# Designing a minibinder against NADH-quinone oxidoreductase subunit C

The target is NADH-quinone oxidoreductase subunit C from Candidatus Fraserbacteria, possibly a single domain of it.

Target sequence: MGNAEHIQQAITRIRERYPEAIISEETIKSGQAMLVVKKEALLHVLSLAKEELRFNVLYDLTAADHLEKEPYFHVIYLLHSHEQLVKLFIKVKVDRENPLLPSATRLWPMANWFEREVYDFYGIRFEGHPNLKRILLPDEWIGYPLRKDYPLTEEPVQFKGIMADKLPSEVIPKQHE

Starting binder: MSEEEEFEEAAEEIIEEYEETGDVEALYEKFSELMERYEDGSISIRKLIFKFMRILRAILRAL

Modelled complex:
């Protein structure tokens, strides 16, 4: 209730500072707001959210392959302001053929680990990341297993042990229990 | 003490401190610092990092 006012204030502040950054506003199934932003404005919007709008916590960064609908990955930044007890979701679409986004590690150090996880499974690169390497898959692994055009072959045994809770059918946002 | 044991002990202390204080920003910051110290660890360290990332995500989502 007061949370809805804080989110509307945040959206208003973003529109005032960067009038063309927001492509659309969506309401997700949980009832929370998601802002779809232009790739070119992403780091500006994230910086404003962290530095002025009190979103000090990036608690998740997820990706989804929408191959059947459009040639884009959808990347979602899940932000939290504990001071205001609100959550804000920021989505950006990135070209599937050359997926490159700016790194958020300068804003939230935890983005280091989230970005490596997304890189590992989707091959999305984050410009400015200090150490972008595979983190969950073996170093010798070929390809990106959460892409929808990844071959539907039997997974290696060690892969099954690592990814038991991240099956391909659970791609869009990682809301694991 | 092994790196795995050092990581687990430090991570558990951060969680215990959070349970006593309720200080969410300290929880987040201390986990960030801990994980940076073990950035290029072995596969077993990377599995522990992932485990505690999931715990942290669950705590923060519940707020």
């Amino acid at each position: 209730m007061g949370n809805a006012e804080h989110i509307q204030q945040a959206i208003t502040r973003i529109r005032e500072r960067y009038p063309e950054a927001i492509i659309s506003e969506e309401t997700i199934k949980s009832g929370q707001a998601m802002l779809v932003v232009k790739k070119e404005a992403l780091l500006h919007v994230l910086s404003l959210a962290k530095e002025e709008l009190r979103f000090n916590v990036l608690y998740d960064l997820t990706a989804a392959d929408h191959l059947e609908k459009e040639p884009y990955f959808h990347v979602i930044y899940l932000l939290h302001s504990h001071e205001q007890l609100v959550k804000l979701f920021i989505k950006v679409k990135v070209d599937r053929e050359n997926p490159l986004l700016p790194s958020a590690t300068r804003l939230w150090p935890m983005a280091n680990w989230f970005e490596r996880e997304v890189y590992d499974f989707y091959g999305i690169r984050f410009e400015g990341h200090p150490n972008l390497k595979r983190i969950l898959l073996p170093d010798e692994w070929i390809g990106y297993p959460l892409r929808k055009d990844y071959p539907l072959t039997e997974e290696p045994v060690q892969f099954k042990g690592i990814m038991a809770d991240k099956l391909p059918s659970e791609v869009i946002p990682k809301q694991h229990e | 003490m092994s790196e795995e044991e050092e990581f687990e002990e430090a991570a558990e202390e951060i969680i215990e401190e959070y349970e006593e204080t309720g200080d969410v920003e300290a929880l987040y910051e201390k986990f960030s610092e801990l994980m940076e110290r073990y950035e290029d660890g072995s596969i077993s360290i990377r599995k522990l990092i992932f485990k505690f990332m999931r715990i942290l995500r669950a705590i923060l989502r519940a707020l």

Every structure, contact and ranking below is computed; none has been measured in an experiment.

## Trial 1: Y28S/D40N/R46K

The first mutant combines Y28S in helix 2, D40N in the loop before helix 3, and R46K in helix 3. Against the starting design there is no clear predicted change, so the start remains the running best.

Y28 lies on the target's V57, L58 and M110 and hydrogen-bonds to the backbone of L58; S28 only grazes M110. D40 touches N131 and K133 lightly, and N40 has no lasting contact. K46 keeps R46's salt bridge with D139 but loses its packing on I135. Nearby, S32 trades M110 for P109, including a hydrogen bond to the P109 backbone. These new contacts may offset the lost tyrosine surface, but the mutations cannot be separated.

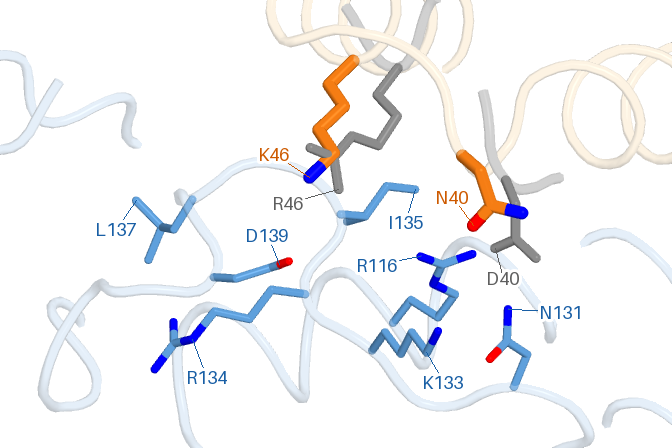
Close-up of R46K and D40N, with the old side chains in gray, the new ones in orange and target residues, including K133, I135 and D139, in blue. Dashes in these pictures mark polar contacts in a single prediction; the description keeps to bonds found in a majority of the models.

## Trial 2: L60V

L60V trims a greasy side chain near the end of helix 3. It brings a predicted gain over the start and becomes the running best.

L60 packs on the target's V57 and Y59, and its backbone hydrogen-bonds to K87. In this model V60 keeps only Y59. Binder Y28 shifts its hydrogen bond from the backbone of L58 to that of Y59 and adds packing on Y59 and F114, while R61 loses its packing on Y59 and its salt bridge with D60. With contacts both won and lost, the cause stays open; the smaller side chain may simply fit with less crowding.

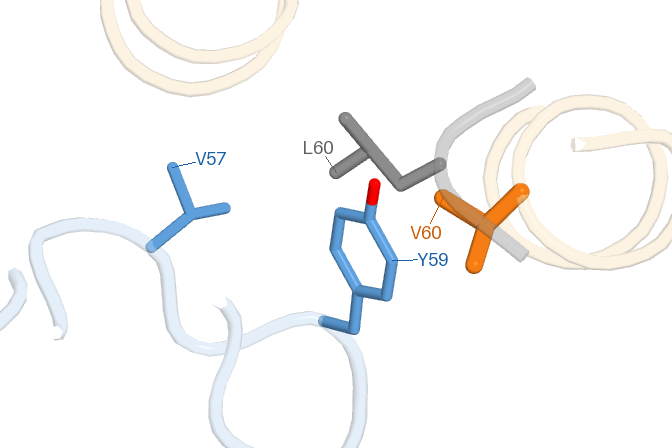
Close-up of L60V beside target residues V57 and Y59.

## Trial 3: R46K

Here R46K is tested alone, exchanging one positive side chain for another in helix 3. The result is a predicted loss, and the L60V mutant stays the running best.

The contacts do not explain it. Both R46 and K46 pack on the target's I135 and form a salt bridge with D139. Elsewhere S32 even gains a hydrogen bond to W113, and E36 packs on W113. The same mutation sat in the first mutant without a clear net cost, so its effect may depend on what surrounds it.

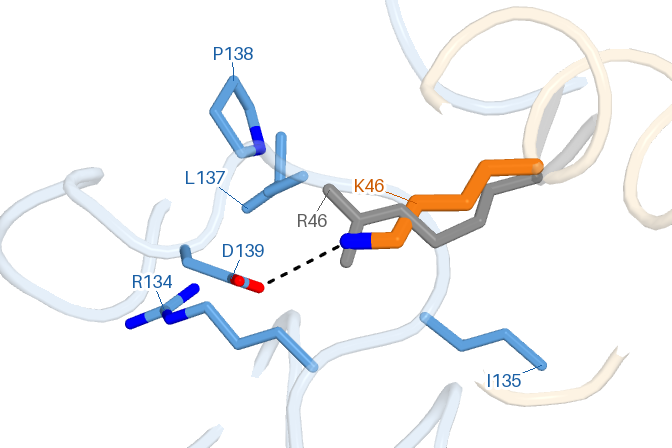
Close-up of R46K, with target residues including I135 and D139.

## Trial 4: R54N

R54N replaces a charged residue in helix 3 with a smaller, neutral one. It gives a predicted gain over the L60V mutant and is carried forward as the running best.

Neither R54 nor N54 has a lasting contact with the target, so the interface offers no reason for the improvement. The mutation is worth keeping on its ranking, but it teaches nothing firm about the target's surface.

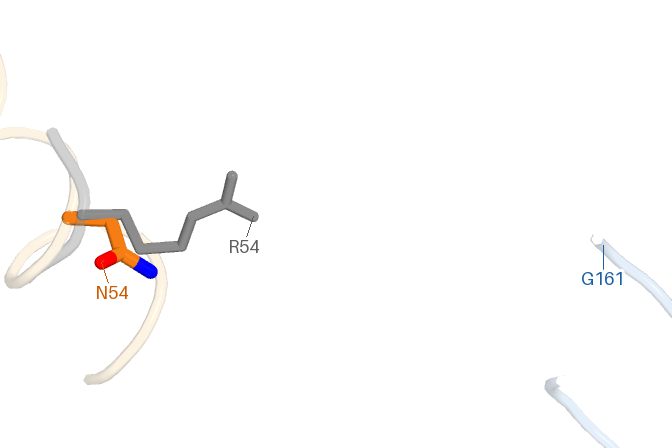
Close-up of R54N, with target residue G161.

## Trial 5: V24S/Y28S/E29N

This mutant changes one face of helix 2, with V24S, Y28S and E29N together. It is a predicted gain over the running best and takes its place.

V24 packs on the target's Y59 and H82; S24 instead hydrogen-bonds to H82. Y28 covers V57, L58, Y59, M110 and F114 and hydrogen-bonds to the backbone of Y59, whereas S28 merely brushes V57, L58 and M110. E29 has no lasting contact, and N29 grazes P109. E25 loses its packing on V57, but the G22 backbone now hydrogen-bonds to H82, S32 to W113, and V60 packs on V57. One plausible reason is that a small polar serine suits the polar edge of H82. Which mutation matters most is unknown.

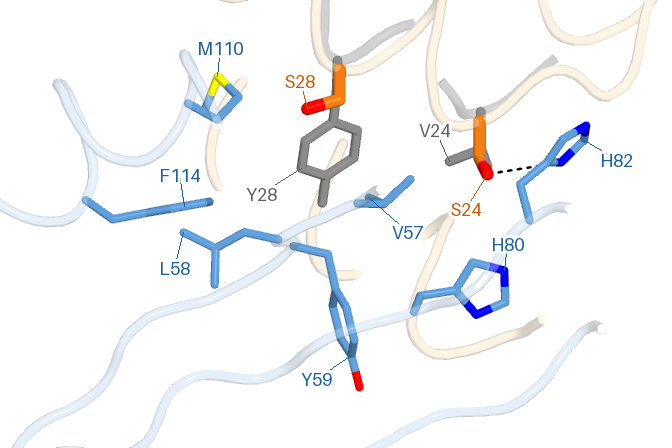
Close-up of Y28S and V24S, with target residues including V57, Y59, H82 and M110.

## Trial 6: F50Y/R57N/V60A

All of these mutations lie in helix 3: F50Y, R57N and V60A. The mutant suffers a large predicted loss, and the running best is unchanged.

Y50 keeps F50's packing on the target's E117 and L136. R57 packs on D60 and F114 and forms salt bridges with D60 and E117; N57 retains only the packing on D60. A60 holds on to Y59 and the backbone hydrogen bond to K87 but gives up V57 and H80. L56 and L63 gain packing on Y59, while I49 loses W113. Neutral asparagine cannot pair with the acids D60 and E117, which may account for part of the loss, though no single mutation is isolated.

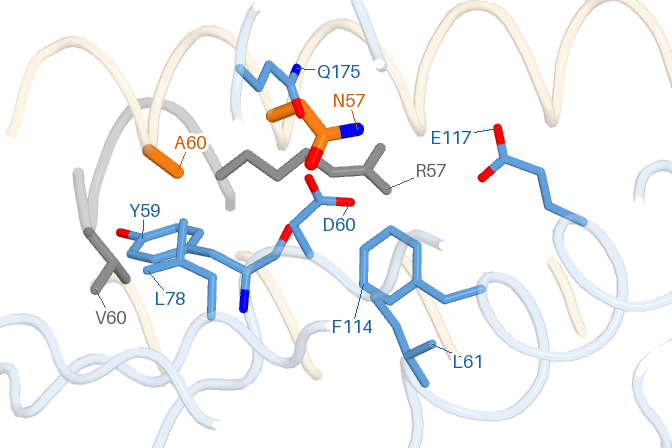
Close-up of R57N and V60A, with target residues including Y59, D60, F114 and E117.

## Trial 7: M53F

M53F puts an aromatic ring in the middle of helix 3. It causes a large predicted loss, so the running best stands.

M53 packs on the target's W113, F114 and E117; F53 keeps W113 and E117 but loses F114. The effects spread: M35 leaves M110, I49 leaves W113, and the G22 backbone loses H82. In return, S24 packs on Y59 and hydrogen-bonds to H80, and E25 packs on V57. A stiff ring probably fits this spot less easily than flexible methionine.

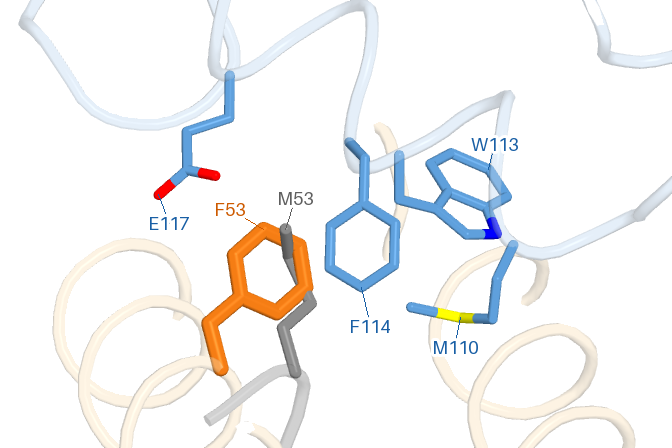
Close-up of M53F, with target residues M110, W113, F114 and E117.

## Trial 8: D40G

D40G removes the side chain of a loop residue. The outcome is a large predicted loss, and the running best does not change.

In the running best, D40 forms a salt bridge with the target's K133. Glycine has no side chain to replace it. The mutant's pose is too uncertain to read new contacts from, so losing the charge pair is only a likely contributor.

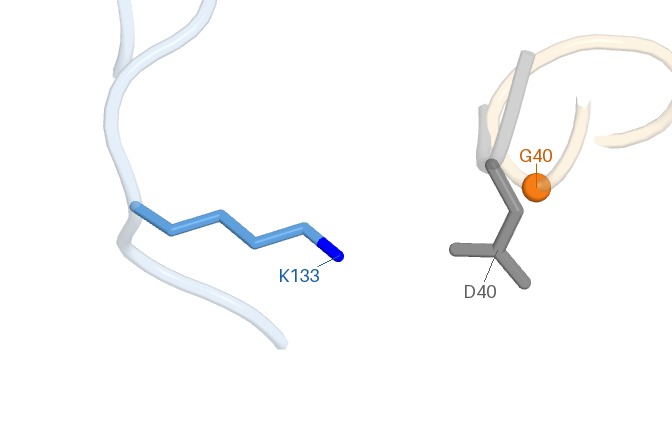
Close-up of D40G, with the mutant laid onto the earlier design's pose beside target residue K133.

## Trial 9: D40M

D40M fills the same loop position with a long, greasy side chain. It too brings a large predicted loss, leaving the running best in place.

M40 finds no lasting contact in place of D40's salt bridge with the target's K133, and V60 loses its packing on V57. Methionine carries no charge to answer the lysine, the likeliest reason here. The earlier D40N change fits this reading, since D40 only brushed K133 in that background.

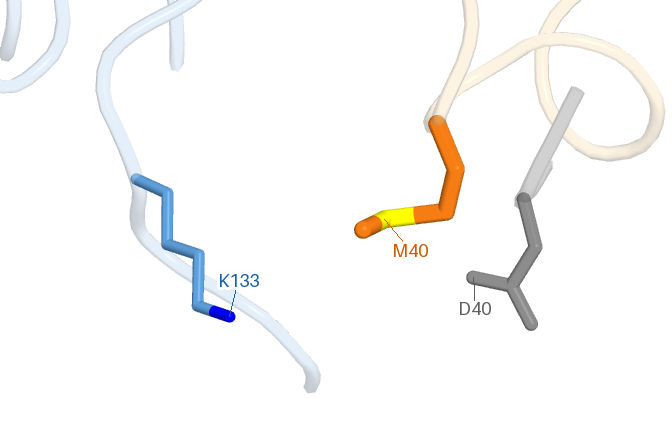
Close-up of D40M beside target residue K133.

## Trial 10: R46Y/M53N/L63A

This mutant joins R46Y and M53N in helix 3 with L63A at the binder's tail. It shows a large predicted loss, and the running best is kept.

The changes put at risk R46's packing on the target's I135 and salt bridge with D139, M53's packing on W113, F114 and E117, and L63's packing on H80. The model settles on no reliable pose, so the replacements' contacts cannot be judged. Tyrosine lacks arginine's positive charge and asparagine is less greasy than methionine; either could hurt, but the blame cannot be divided.

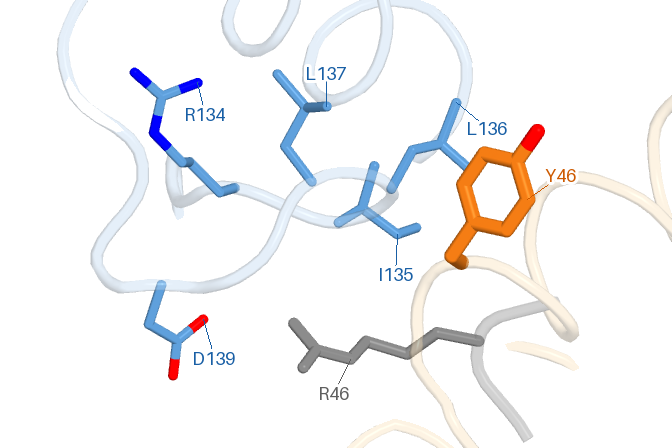
Close-up of R46Y, with the mutant laid onto the earlier design's pose and target residues including I135 and D139.

## Trial 11: V60Q

V60Q introduces a polar side chain near the end of helix 3. It produces a predicted loss, and the running best holds.

V60 packs on the target's V57, Y59 and H80, with a backbone hydrogen bond to K87. Q60 keeps only Y59. R61 takes over the backbone bond to K87 and packs on Y59, and N29 packs on P109, but I49 loses W113. Polar glutamine is probably a poorer match than valine for greasy V57.

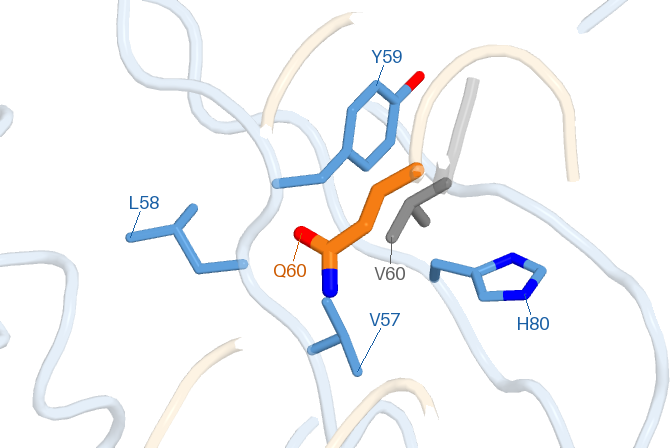
Close-up of V60Q, with target residues V57, L58, Y59 and H80.

## Trial 12: E25D/E36D/L63E

E25D and E36D shorten two acids in helix 2, while L63E makes the tail acidic. Together they give a predicted loss, and the running best remains.

E25 packs on and hydrogen-bonds to the target's N56; D25 only packs there. E36 barely meets W113, whereas D36 hydrogen-bonds to it. E63 replaces L63's packing on H80 with hydrogen bonds to H80 and H82. E39 gains packing on N131 and a backbone hydrogen bond to R116, but S32 loses its bonds to W113 and the P109 backbone. Aspartate's shorter reach may explain the weaker hold on N56; the overall loss cannot be assigned.

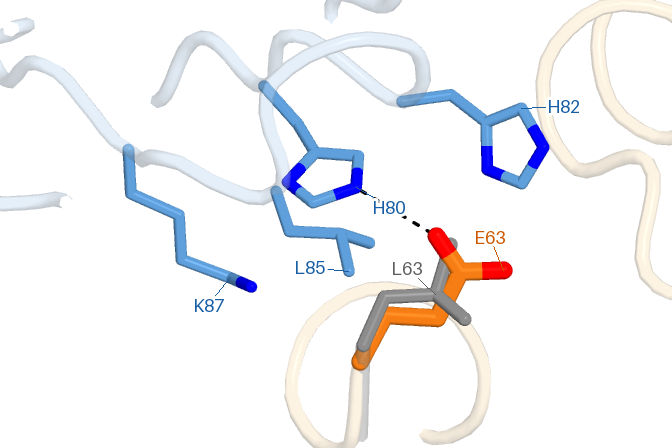
Close-up of L63E, with target residues H80, H82, L85 and K87.

## Trial 13: E25A

E25A cuts a helix 2 acid back to a small, nonpolar side chain. This is a large predicted loss, and the running best stays.

E25 packs on the target's N56 and hydrogen-bonds to it. Alanine's side chain cannot form that bond, a probable reason for the drop. The mutant's placement is too uncertain to say what else changes.

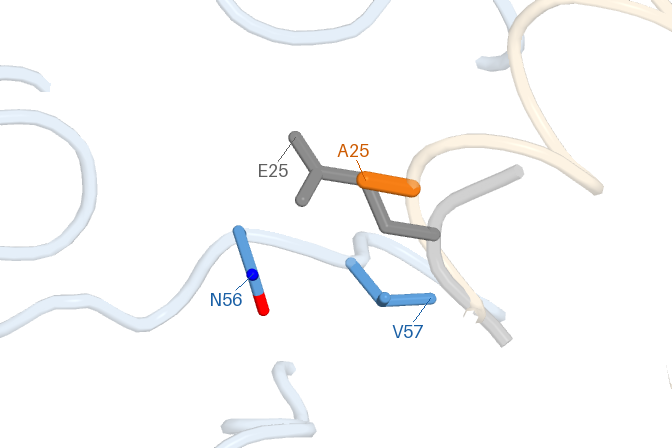
Close-up of E25A, with the mutant laid onto the earlier design's pose beside target residues N56 and V57.

## Trial 14: F31W

F31W enlarges an aromatic side chain in helix 2. The prediction is a large loss, with no change to the running best.

F31 only skims the target's M110, while W31 packs on it firmly. Yet the whole pose shifts: M35 leaves M110, S32 loses its bond to the P109 backbone, and the G22 backbone loses H82. S24 gains packing on V57 and Y59 and a hydrogen bond to H80. The bulkier tryptophan may push the binder out of its better position, so more contact at one residue does not help overall.

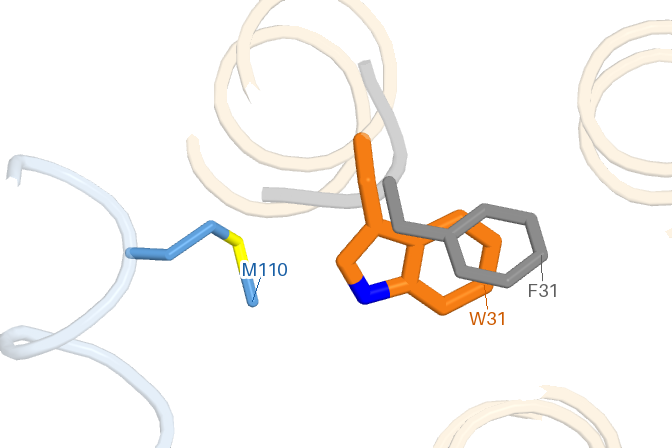
Close-up of F31W, with the old binder laid onto the new pose beside target residue M110.

## Trial 15: E39D/I43M/L56F

This mutant pairs E39D in the loop with I43M and L56F in helix 3. It earns a predicted gain and becomes the running best.

E39 packs on the target's W113 and hydrogen-bonds to N131; D39 keeps W113 and forms a salt bridge with R116. I43 has no lasting contact, while M43 lightly touches L136 and P138. L56 packs on M110, and F56 extends to Y59 and F114 as well. R61 gains Y59, though D40 loses its salt bridge with K133. The larger aromatic ring at 56 may help by covering more greasy surface, but the mutations arrive together and share the credit.

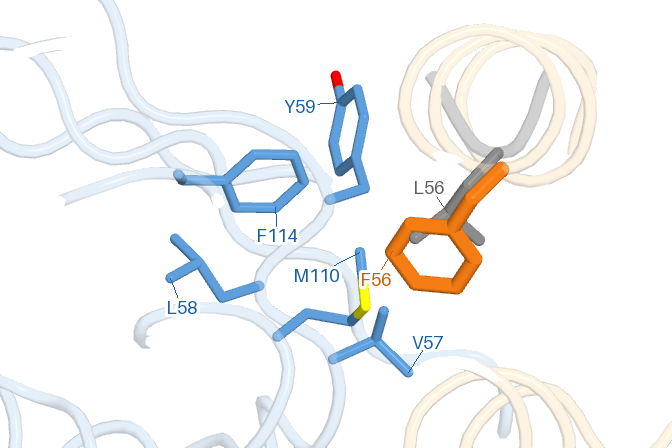
Close-up of L56F, with target residues V57, L58, Y59, M110 and F114.

## Trial 16: F56M

F56M tests a flexible, greasy side chain in place of the new ring in helix 3. There is no clear predicted change, so the running best is retained.

M56 packs on the same target residues as F56: Y59, M110 and F114. F50 loses its packing on E117, apparently without much net cost. Both side chains are large and greasy, which may be what matters here more than aromaticity.

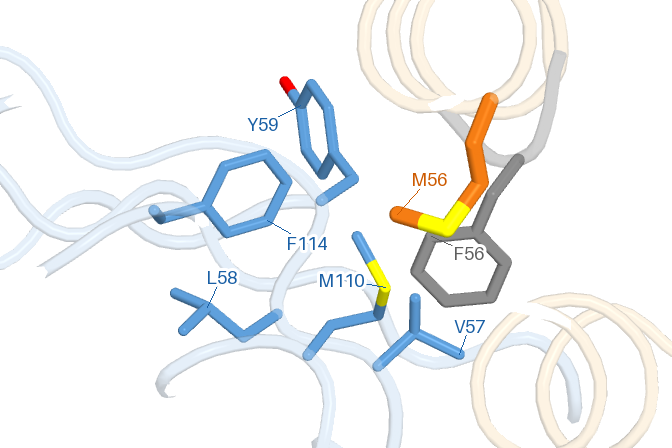
Close-up of F56M, with target residues including Y59, M110 and F114.

## Trial 17: D39E

D39E restores the longer acid in the loop. The ranking shows no clear predicted change, and the running best is not replaced.

E39 still packs on the target's W113 but swaps D39's salt bridge with R116 for a hydrogen bond to N131. D40 regains its salt bridge with K133, while the G22 backbone loses H82. Either acid can find a polar partner here, which may be why they rank alike.

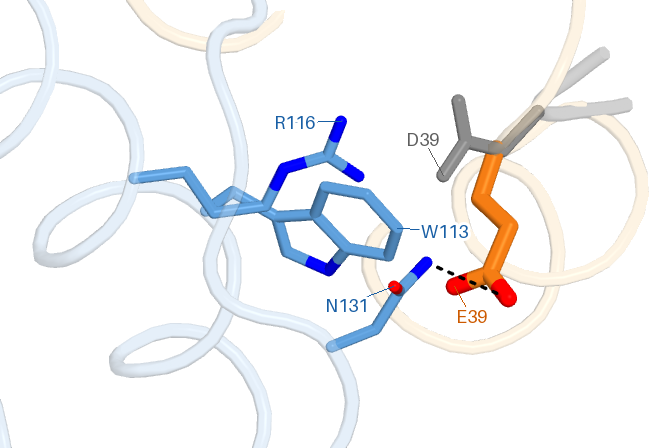
Close-up of D39E, with target residues W113, R116 and N131.

## Trial 18: G22R/S32N/D39E

G22R in the loop before helix 2, S32N in helix 2 and D39E are combined here. Again there is no clear predicted change, and the running best carries on.

R22 only grazes the target's H82, losing G22's backbone hydrogen bond. N32 keeps S32's packing on P109 and hydrogen bond to W113 but not its bond to the P109 backbone. E39 packs on W113 and N131, hydrogen-bonds to N131, and makes a backbone hydrogen bond to R116. Other polar contacts appear: S24 with H82, E25 with N56, and D40 with K133. These may balance the losses, though the separate effects are hidden.

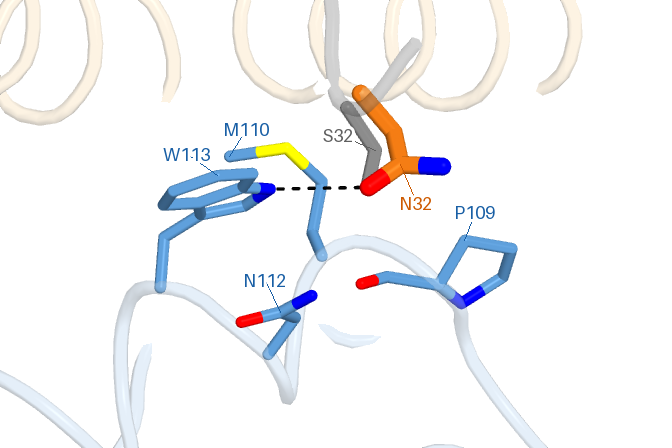
Close-up of S32N, with target residues P109, M110, N112 and W113.

## Trial 19: D39Y

D39Y replaces the loop acid with a large aromatic residue that still has a polar group. It yields no clear predicted change, so the running best is kept.

Y39 packs on the target's W113 and R116 and hydrogen-bonds to R116, in place of D39's salt bridge. S24 gains a hydrogen bond to H82, but the G22 backbone loses H82, and S32 and E36 lose W113. Tyrosine's ring and polar group may together make up for the missing charge.

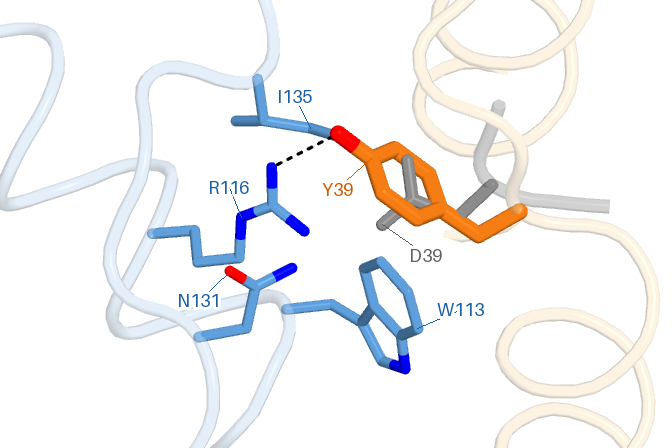
Close-up of D39Y, with target residues W113, R116, N131 and I135.

## The overall best

The overall best is the E39D/I43M/L56F mutant from trial 15, which also carries L60V, R54N and V24S/Y28S/E29N. Its predicted gain over the start is large.

Final binder: MSEEEEFEEAAEEIIEEYEETGDSEALSNKFSELMERYDDGSMSIRKLIFKFMNIFRAIVRAL

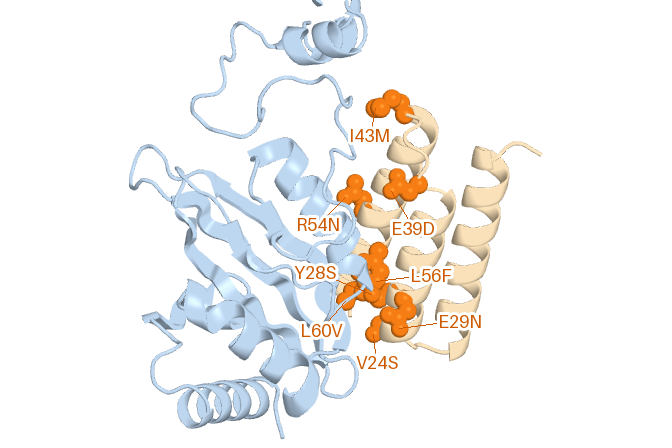
The whole final complex, with the target in pale blue, the binder in pale orange and the side chains that differ from the start as orange spheres.

## What this target wants from a binder

The predictions favor a greasy core on helix 3, facing the target's Y59, M110, W113 and F114. Keep methionine at 53, where phenylalanine alone costs a lot. Position 56 accepts phenylalanine or methionine. At 60, valine is favored over leucine and glutamine; alanine fared badly only in company, so its own effect is unknown.

Around that core, match the target's charges. R57 faces D60 and E117, and its one replacement, asparagine, came within a losing combination. R46 faces D139; lysine keeps that contact yet ranks lower when tested alone, so arginine is the safer choice. An acid at 40 can pair with K133, and glycine or methionine there is best avoided, although the final model does without that salt bridge. Position 39 is more forgiving: aspartate, glutamate and tyrosine all pack on W113 and find polar partners.

On helix 2, keep E25 near N56 and avoid alanine there. Small polar residues at 24 and 28 are compatible with the best design, but their separate effects are untested. Leave F31 alone, since tryptophan shifts the whole pose. R54N is worth keeping on its ranking, though the contacts do not say why. Above all, judge a mutation by the whole interface, because a larger side chain can win a local contact and still lose overall.